A tryptophan at the very end of the chain marked the binding site on the target, a DUF5348 domain-containing protein from Clostridia. The starting design was a 92-residue minibinder. All structures and binding effects described here were predicted from modelled interfaces, not measured.

Target: MDYQAKLMEHLQIIVGKRLDAINLACEMMMFSFEKYALHAQCLTRIICENDIIATTLDYQSWDGEVEGNNDEWYFVEQNRAKIVGGMVTSVNINSLHDVVIILDNGIKIELFVKNGYHHFDDEHEQWVFFKRHDHSHPFITVYNKTVDIAIEW

Starting design: VDDLDDDTITLIVKTSKGKEVEIVVEVDPDDPDEDSFDRVLSNLDDILRENPEFPEIVDDLNDNDWLLIQVVYPGGRRVHQYLFRFRPKELR

Co-folded model of the target and the binder:
Amino acid sequence: MDYQAKLMEHLQIIVGKRLDAINLACEMMMFSFEKYALHAQCLTRIICENDIIATTLDYQSWDGEVEGNNDEWYFVEQNRAKIVGGMVTSVNINSLHDVVIILDNGIKIELFVKNGYHHFDDEHEQWVFFKRHDHSHPFITVYNKTVDIAIEW
Amino acid sequence: VDDLDDDTITLIVKTSKGKEVEIVVEVDPDDPDEDSFDRVLSNLDDILRENPEFPEIVDDLNDNDWLLIQVVYPGGRRVHQYLFRFRPKELR
Repeated sequence: MDYQAKLMEHLQIIVGKRLDAINLACEMMMFSFEKYALHAQCLTRIICENDIIATTLDYQSWDGEVEGNNDEWYFVEQNRAKIVGGMVTSVNINSLHDVVIILDNGIKIELFVKNGYHHFDDEHEQWVFFKRHDHSHPFITVYNKTVDIAIEW
Repeated sequence: VDDLDDDTITLIVKTSKGKEVEIVVEVDPDDPDEDSFDRVLSNLDDILRENPEFPEIVDDLNDNDWLLIQVVYPGGRRVHQYLFRFRPKELR
């Protein structure tokens, strides 16, 4: 089933919303567009104008010992002030369910759907989109091959 | 009983070696940062390390293994999964 148009329709609600926060968990980026959450486990890239300023592939687990060796989310932390506060001007989704979000502060956020691990039997969650504290708003889960749109959750 | 789950997030931690543990995390619905589900996930490493079963779960993992974490939201209606590959140092 082709979900591109349906995903595009659902995600348009963030156009005109501000990116209030970016939070990080292991190798996942979590974007807050006011009350809407976009959590991305897929390859995610943040661009300021023509420069890549952070990606999920920059992450390396830190041993907790030497602070100067902490490469977990260094580039997000260094660039947070450039990223947060922009207003979404457009959202585009392609036939692979990649997401491109453009902010009015020169920031572009790109989510690239990937495969999973070949040893893993289940499909891999790539990104989710939901409205916090509103279970009547659809909860969208994009896997590497399928999409789940839960109208009530 | 189900109403008690409104103040919790349940982590179901599974490994590629077939081990599983359930970790219940209490959240404060009145705390603005706690209402951000993201803050709980941002502290995931500490939550795992504080669980007394976690060392046994990861003891037999290597570079080719993975950790699957399924998250059950307050109310128990959704399961989300986060797939992490652990480095050998993190498994010790």

The first mutant was D35N+D38Q, in the binder's first helix, where D35 lay against target H133 and D38 formed a salt bridge with target R132. Against the starting design, it lost heavily on predicted affinity. It could not be placed reliably, but amides keep the shape of acids without their charge, so attraction to R132 probably weakened.

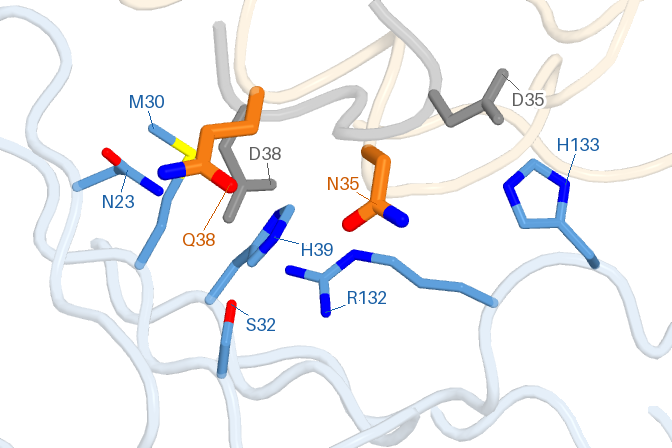
D35N+D38Q overlaid on the earlier pose near target R132 and H133, with old side chains gray, new ones orange and target residues blue. Dashes in these pictures mark polar contacts in a single prediction; the description keeps to bonds found in a majority of the models.

N64L changed a binder loop residue that made no consistent target contact. The complex was predicted to form less readily. Its pose was uncertain, and the contacts offered no explanation.

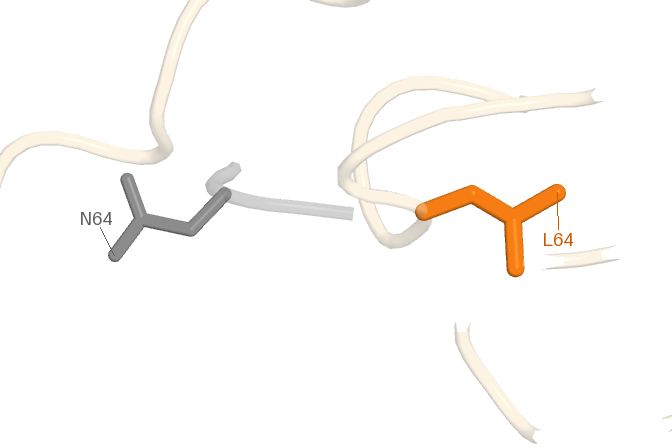
N64L overlaid on the earlier pose, with no target residue close enough to draw.

Y73R+R78M altered the binder's third and fourth strands. Both residues rested on target W153, and R78 also met target F139, hydrogen-bonded to T141 and paired with D148. Modelled binding was judged worse. No dependable pose emerged; losing either the aromatic ring or the polar contacts could have been responsible.

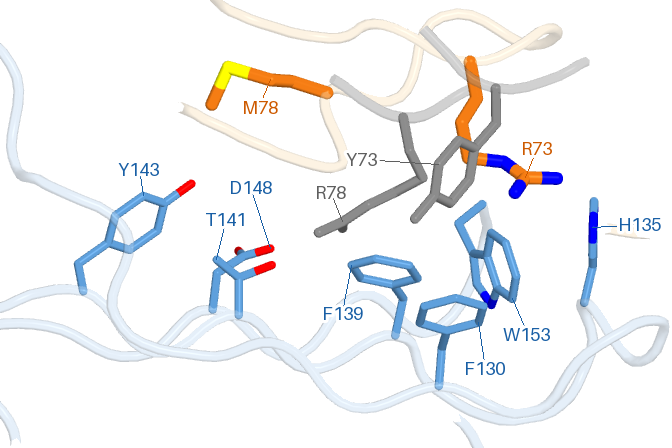
Y73R+R78M with target F139, T141, D148 and W153.

L41I changed a helix residue that leaned on target M30. Predicted binding fell below that of the working design. The placement was unclear, but isoleucine branches close to the backbone, which may have suited the helix or its packing poorly.

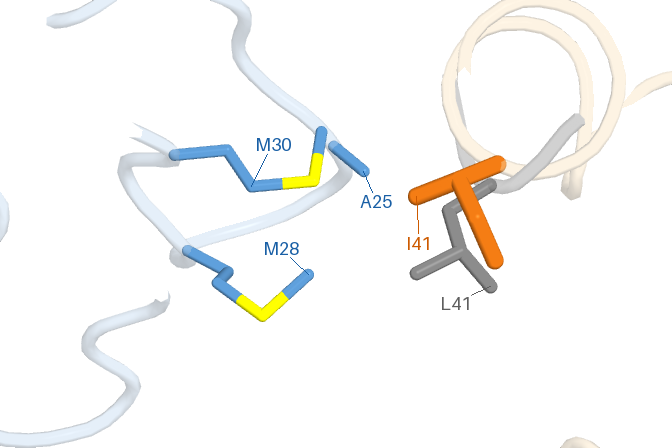
L41I with target A25, M28 and M30.

In L44E+H80G, the helix leucine had grazed target C26, and the strand histidine had packed against target V128 and F139. This mutant lost on predicted affinity. With no trustworthy pose, I could only suspect the missing side chain at 80, the acid near a nonpolar surface, or both.

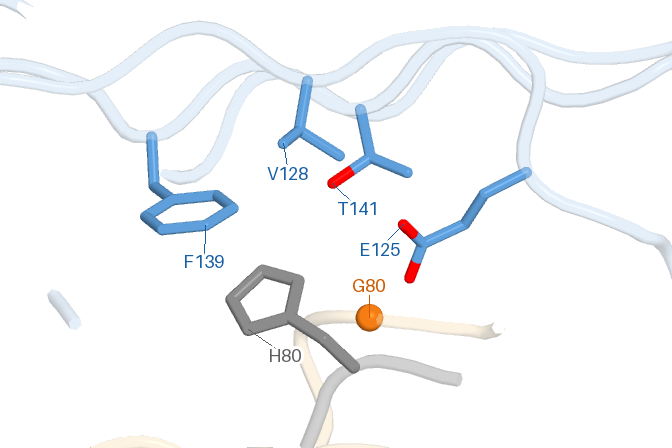
H80G with target E125, V128, F139 and T141.

L83A+R85Y lay in the fourth strand, where L83 nestled against target Y117, F120 and H124 while R85 brushed target E27 and Y117. The complex was expected to form less readily. Again the pose was unresolved. Alanine would probably leave that aromatic patch unfilled, though the tyrosine may have contributed.

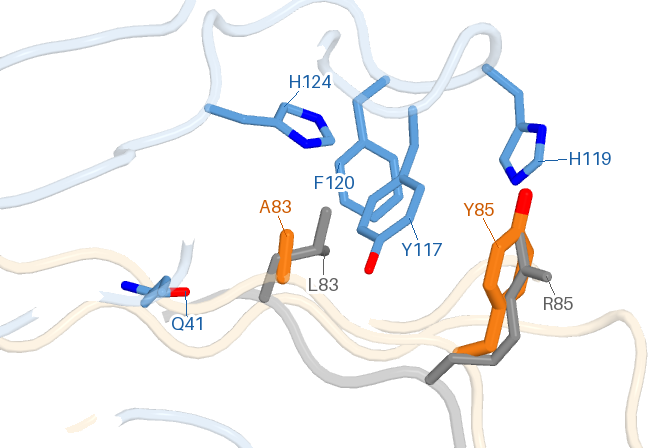
L83A+R85Y with target Y117, F120 and H124.

P74R+H80R replaced a loop proline that skimmed target H135 and the histidine lying on target V128 and F139. Modelled binding was judged better, and this became the working design. R74 packed against target H135 and hydrogen-bonded to it and to the W153 backbone. R80 kept the histidine's packing, hydrogen-bonded to target H39 and formed a salt bridge with E125. Arginine's long stem and charged tip seemed to suit this mixed surface, although neither mutation could be credited alone.

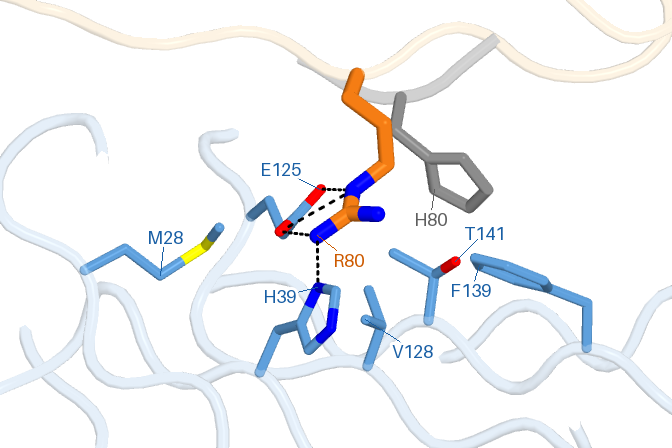
H80R with target H39, E125, V128 and F139.

L44D+F84I changed residues that lightly touched target C26 and E27, respectively. Predicted binding was worse than the working design's. Neither replacement held a steady contact. Binder Q81 gained a hydrogen bond to the target E125 backbone, but binder E34 lost its bond to target H135, and binder D38 its bridge to target R132. The helix may have been unsettled, perhaps by another acid at 44.

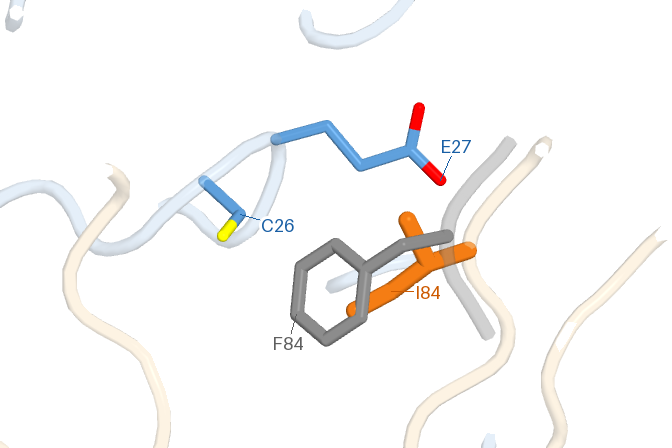
F84I with target C26 and E27.

D35R+R78M replaced the aspartate then hydrogen-bonded to target H133 and the arginine spanning target F139, W153 and D148. The mutant lost on predicted affinity. M78 preserved the aromatic packing but not the salt bridge, R35 found no stable partner, and binder E34 let go of target H135. The lost bridge and a positive charge near target R132 were both plausible causes.

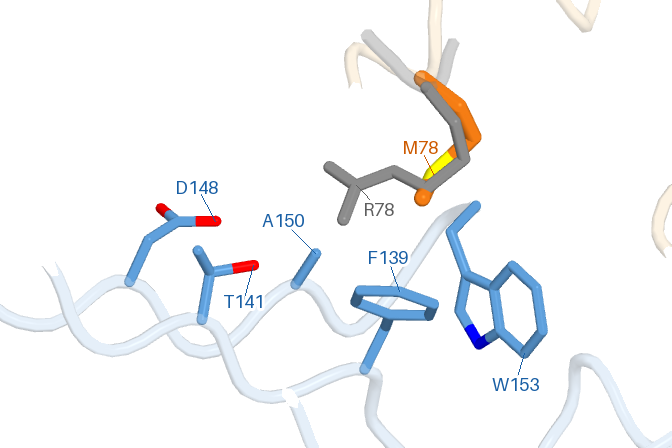
R78M with target F139, D148 and W153.

L41M+E90Q changed the helix leucine, now against target C26 and M28, and a loop glutamate at the fringe of target Y59. The complex was predicted to form about as readily, and the working design stayed. M41 retained only C26, while Q90 settled on target W62. Methionine, unbranched near the backbone, may have been tolerated, or the mutations may have offset each other.

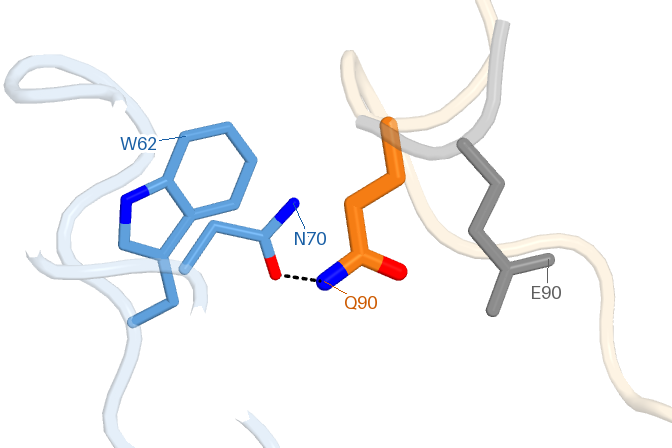
E90Q with target W62 and N70, the old binder overlaid on the new pose.

L68S changed a third-strand leucine that sat against target F120. Modelled binding was judged far worse. Serine hardly reached F120, and the pose shifted: binder R80 left target E125 and V128 for F130, and binder Y82 hydrogen-bonded to target H39. The leucine's nonpolar bulk probably held the binder in register.

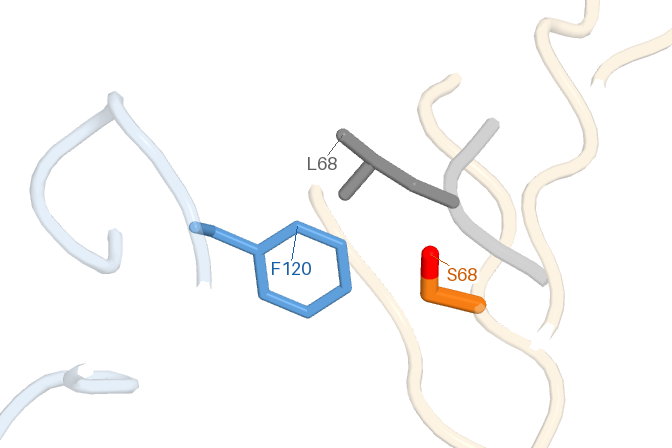
L68S with target F120.

Q81T altered a fourth-strand residue that hydrogen-bonded through its backbone to target Q41 and also bonded to the target E123 backbone. Predicted binding dropped below the working design's. The Q41 bond survived but the E123 bond did not, probably because threonine was too short. Binder R87 also traded packing on target Y59 for a bond to the W62 backbone.

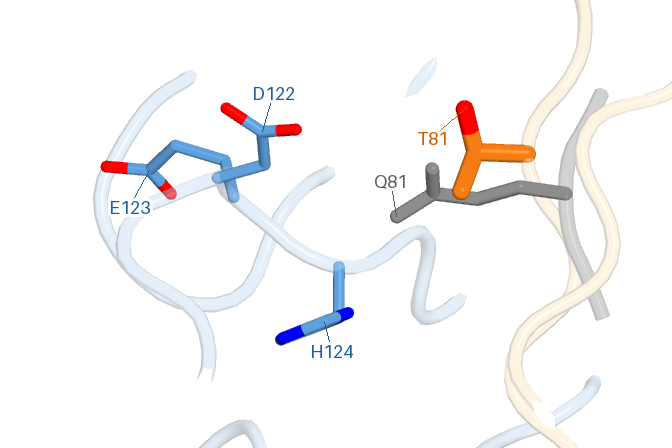
Q81T with target D122, E123 and H124.

R74S+Q81V changed that glutamine together with the arginine holding target H135 and W153. The mutant lost heavily on predicted affinity. S74 had no lasting contact, and V81, like threonine, kept only the Q41 bond. Binder R80 and R87 also lost packing on target E125 and Y59, respectively. The steeper fall than with Q81T suggested that R74 mattered, though valine could have added to it.

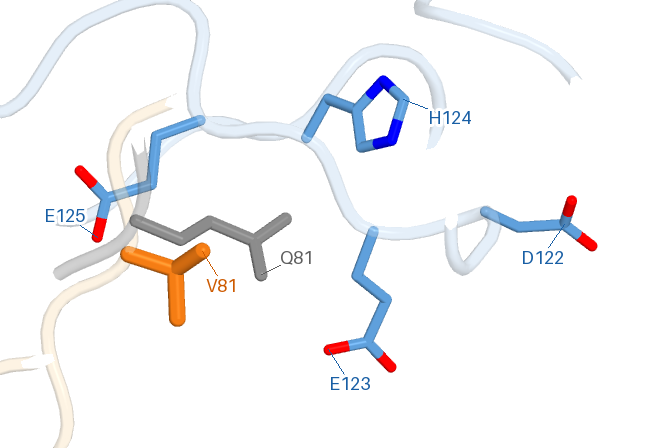
Q81V with target D122, E123, H124 and E125.

R87P replaced a loop arginine that paired with target E27, packed against Y59 and hydrogen-bonded to Y59 and S61. The complex was predicted to form more readily, and the mutation was carried forward. Proline made no steady contact, though binder K89 now rested on target Y59. The contacts did not readily explain the gain; proline may have stiffened the loop in a useful shape.

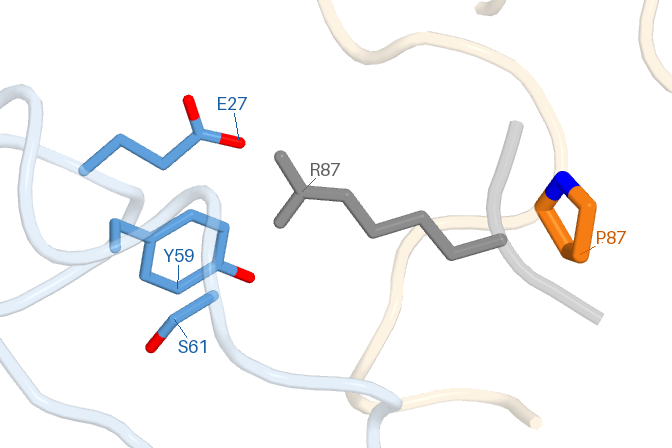
R87P with target E27, Y59 and S61.

F37Y+S42T changed helix residues that just reached target H39 and A25, respectively. Modelled binding was judged worse. Both contacts stayed marginal, with T42 also grazing target L24, so they gave no clear reason.

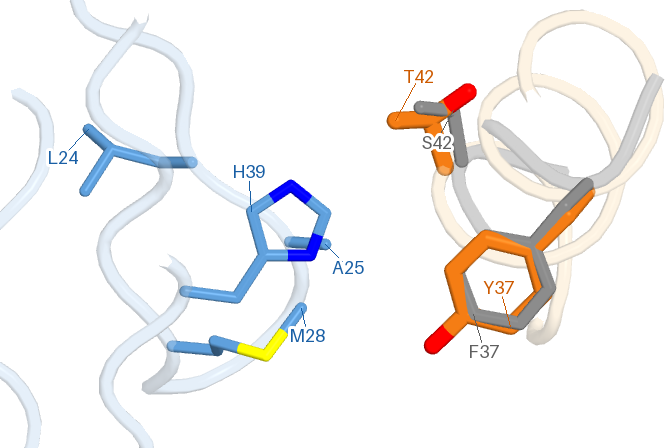
F37Y+S42T with target L24, A25 and H39.

D35N changed only the aspartate, which by then formed a salt bridge with target R132. Predicted binding was poorer than the working design's. Asparagine held no regular contact, and binder K89 slipped off target Y59. Together with the earlier mutants at 35, this pointed to a need for negative charge there.

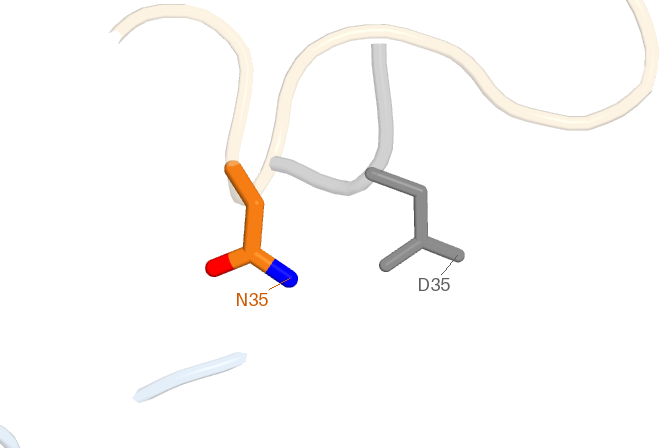
D35N with the old binder overlaid on the new pose and no target residue close enough to draw.

The best design overall was P74R+H80R+R87P, which had a confidently modelled interface and was predicted to bind far better than the start.

Final design: VDDLDDDTITLIVKTSKGKEVEIVVEVDPDDPDEDSFDRVLSNLDDILRENPEFPEIVDDLNDNDWLLIQVVYRGGRRVRQYLFRFPPKELR

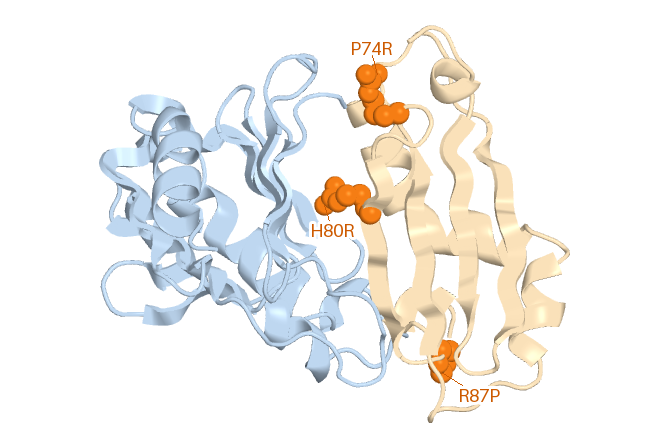
The final complex, with the target pale blue, the binder pale orange and the side chains changed by P74R+H80R+R87P as orange spheres.

The predictions favored acids at binder positions 35 and 38 facing target R132, with binder E34 beside target H133 and H135. They favored arginines at binder 74, 78 and 80, reaching target H135, W153, F139, H39 and E125, although these were only tested in paired mutations. Binder leucines at 68 and 83 suited the aromatic patch around target F120, and binder L41, Y82 and F84 covered target C26. Glutamine was preferred at binder 81, and proline at 87. The changes to avoid, on these predictions, were neutralizing the helix acids, shortening 68 or 81, putting isoleucine at 41 or leucine at 64 and, less certainly, trimming 74 or 83 or placing an acid at 44.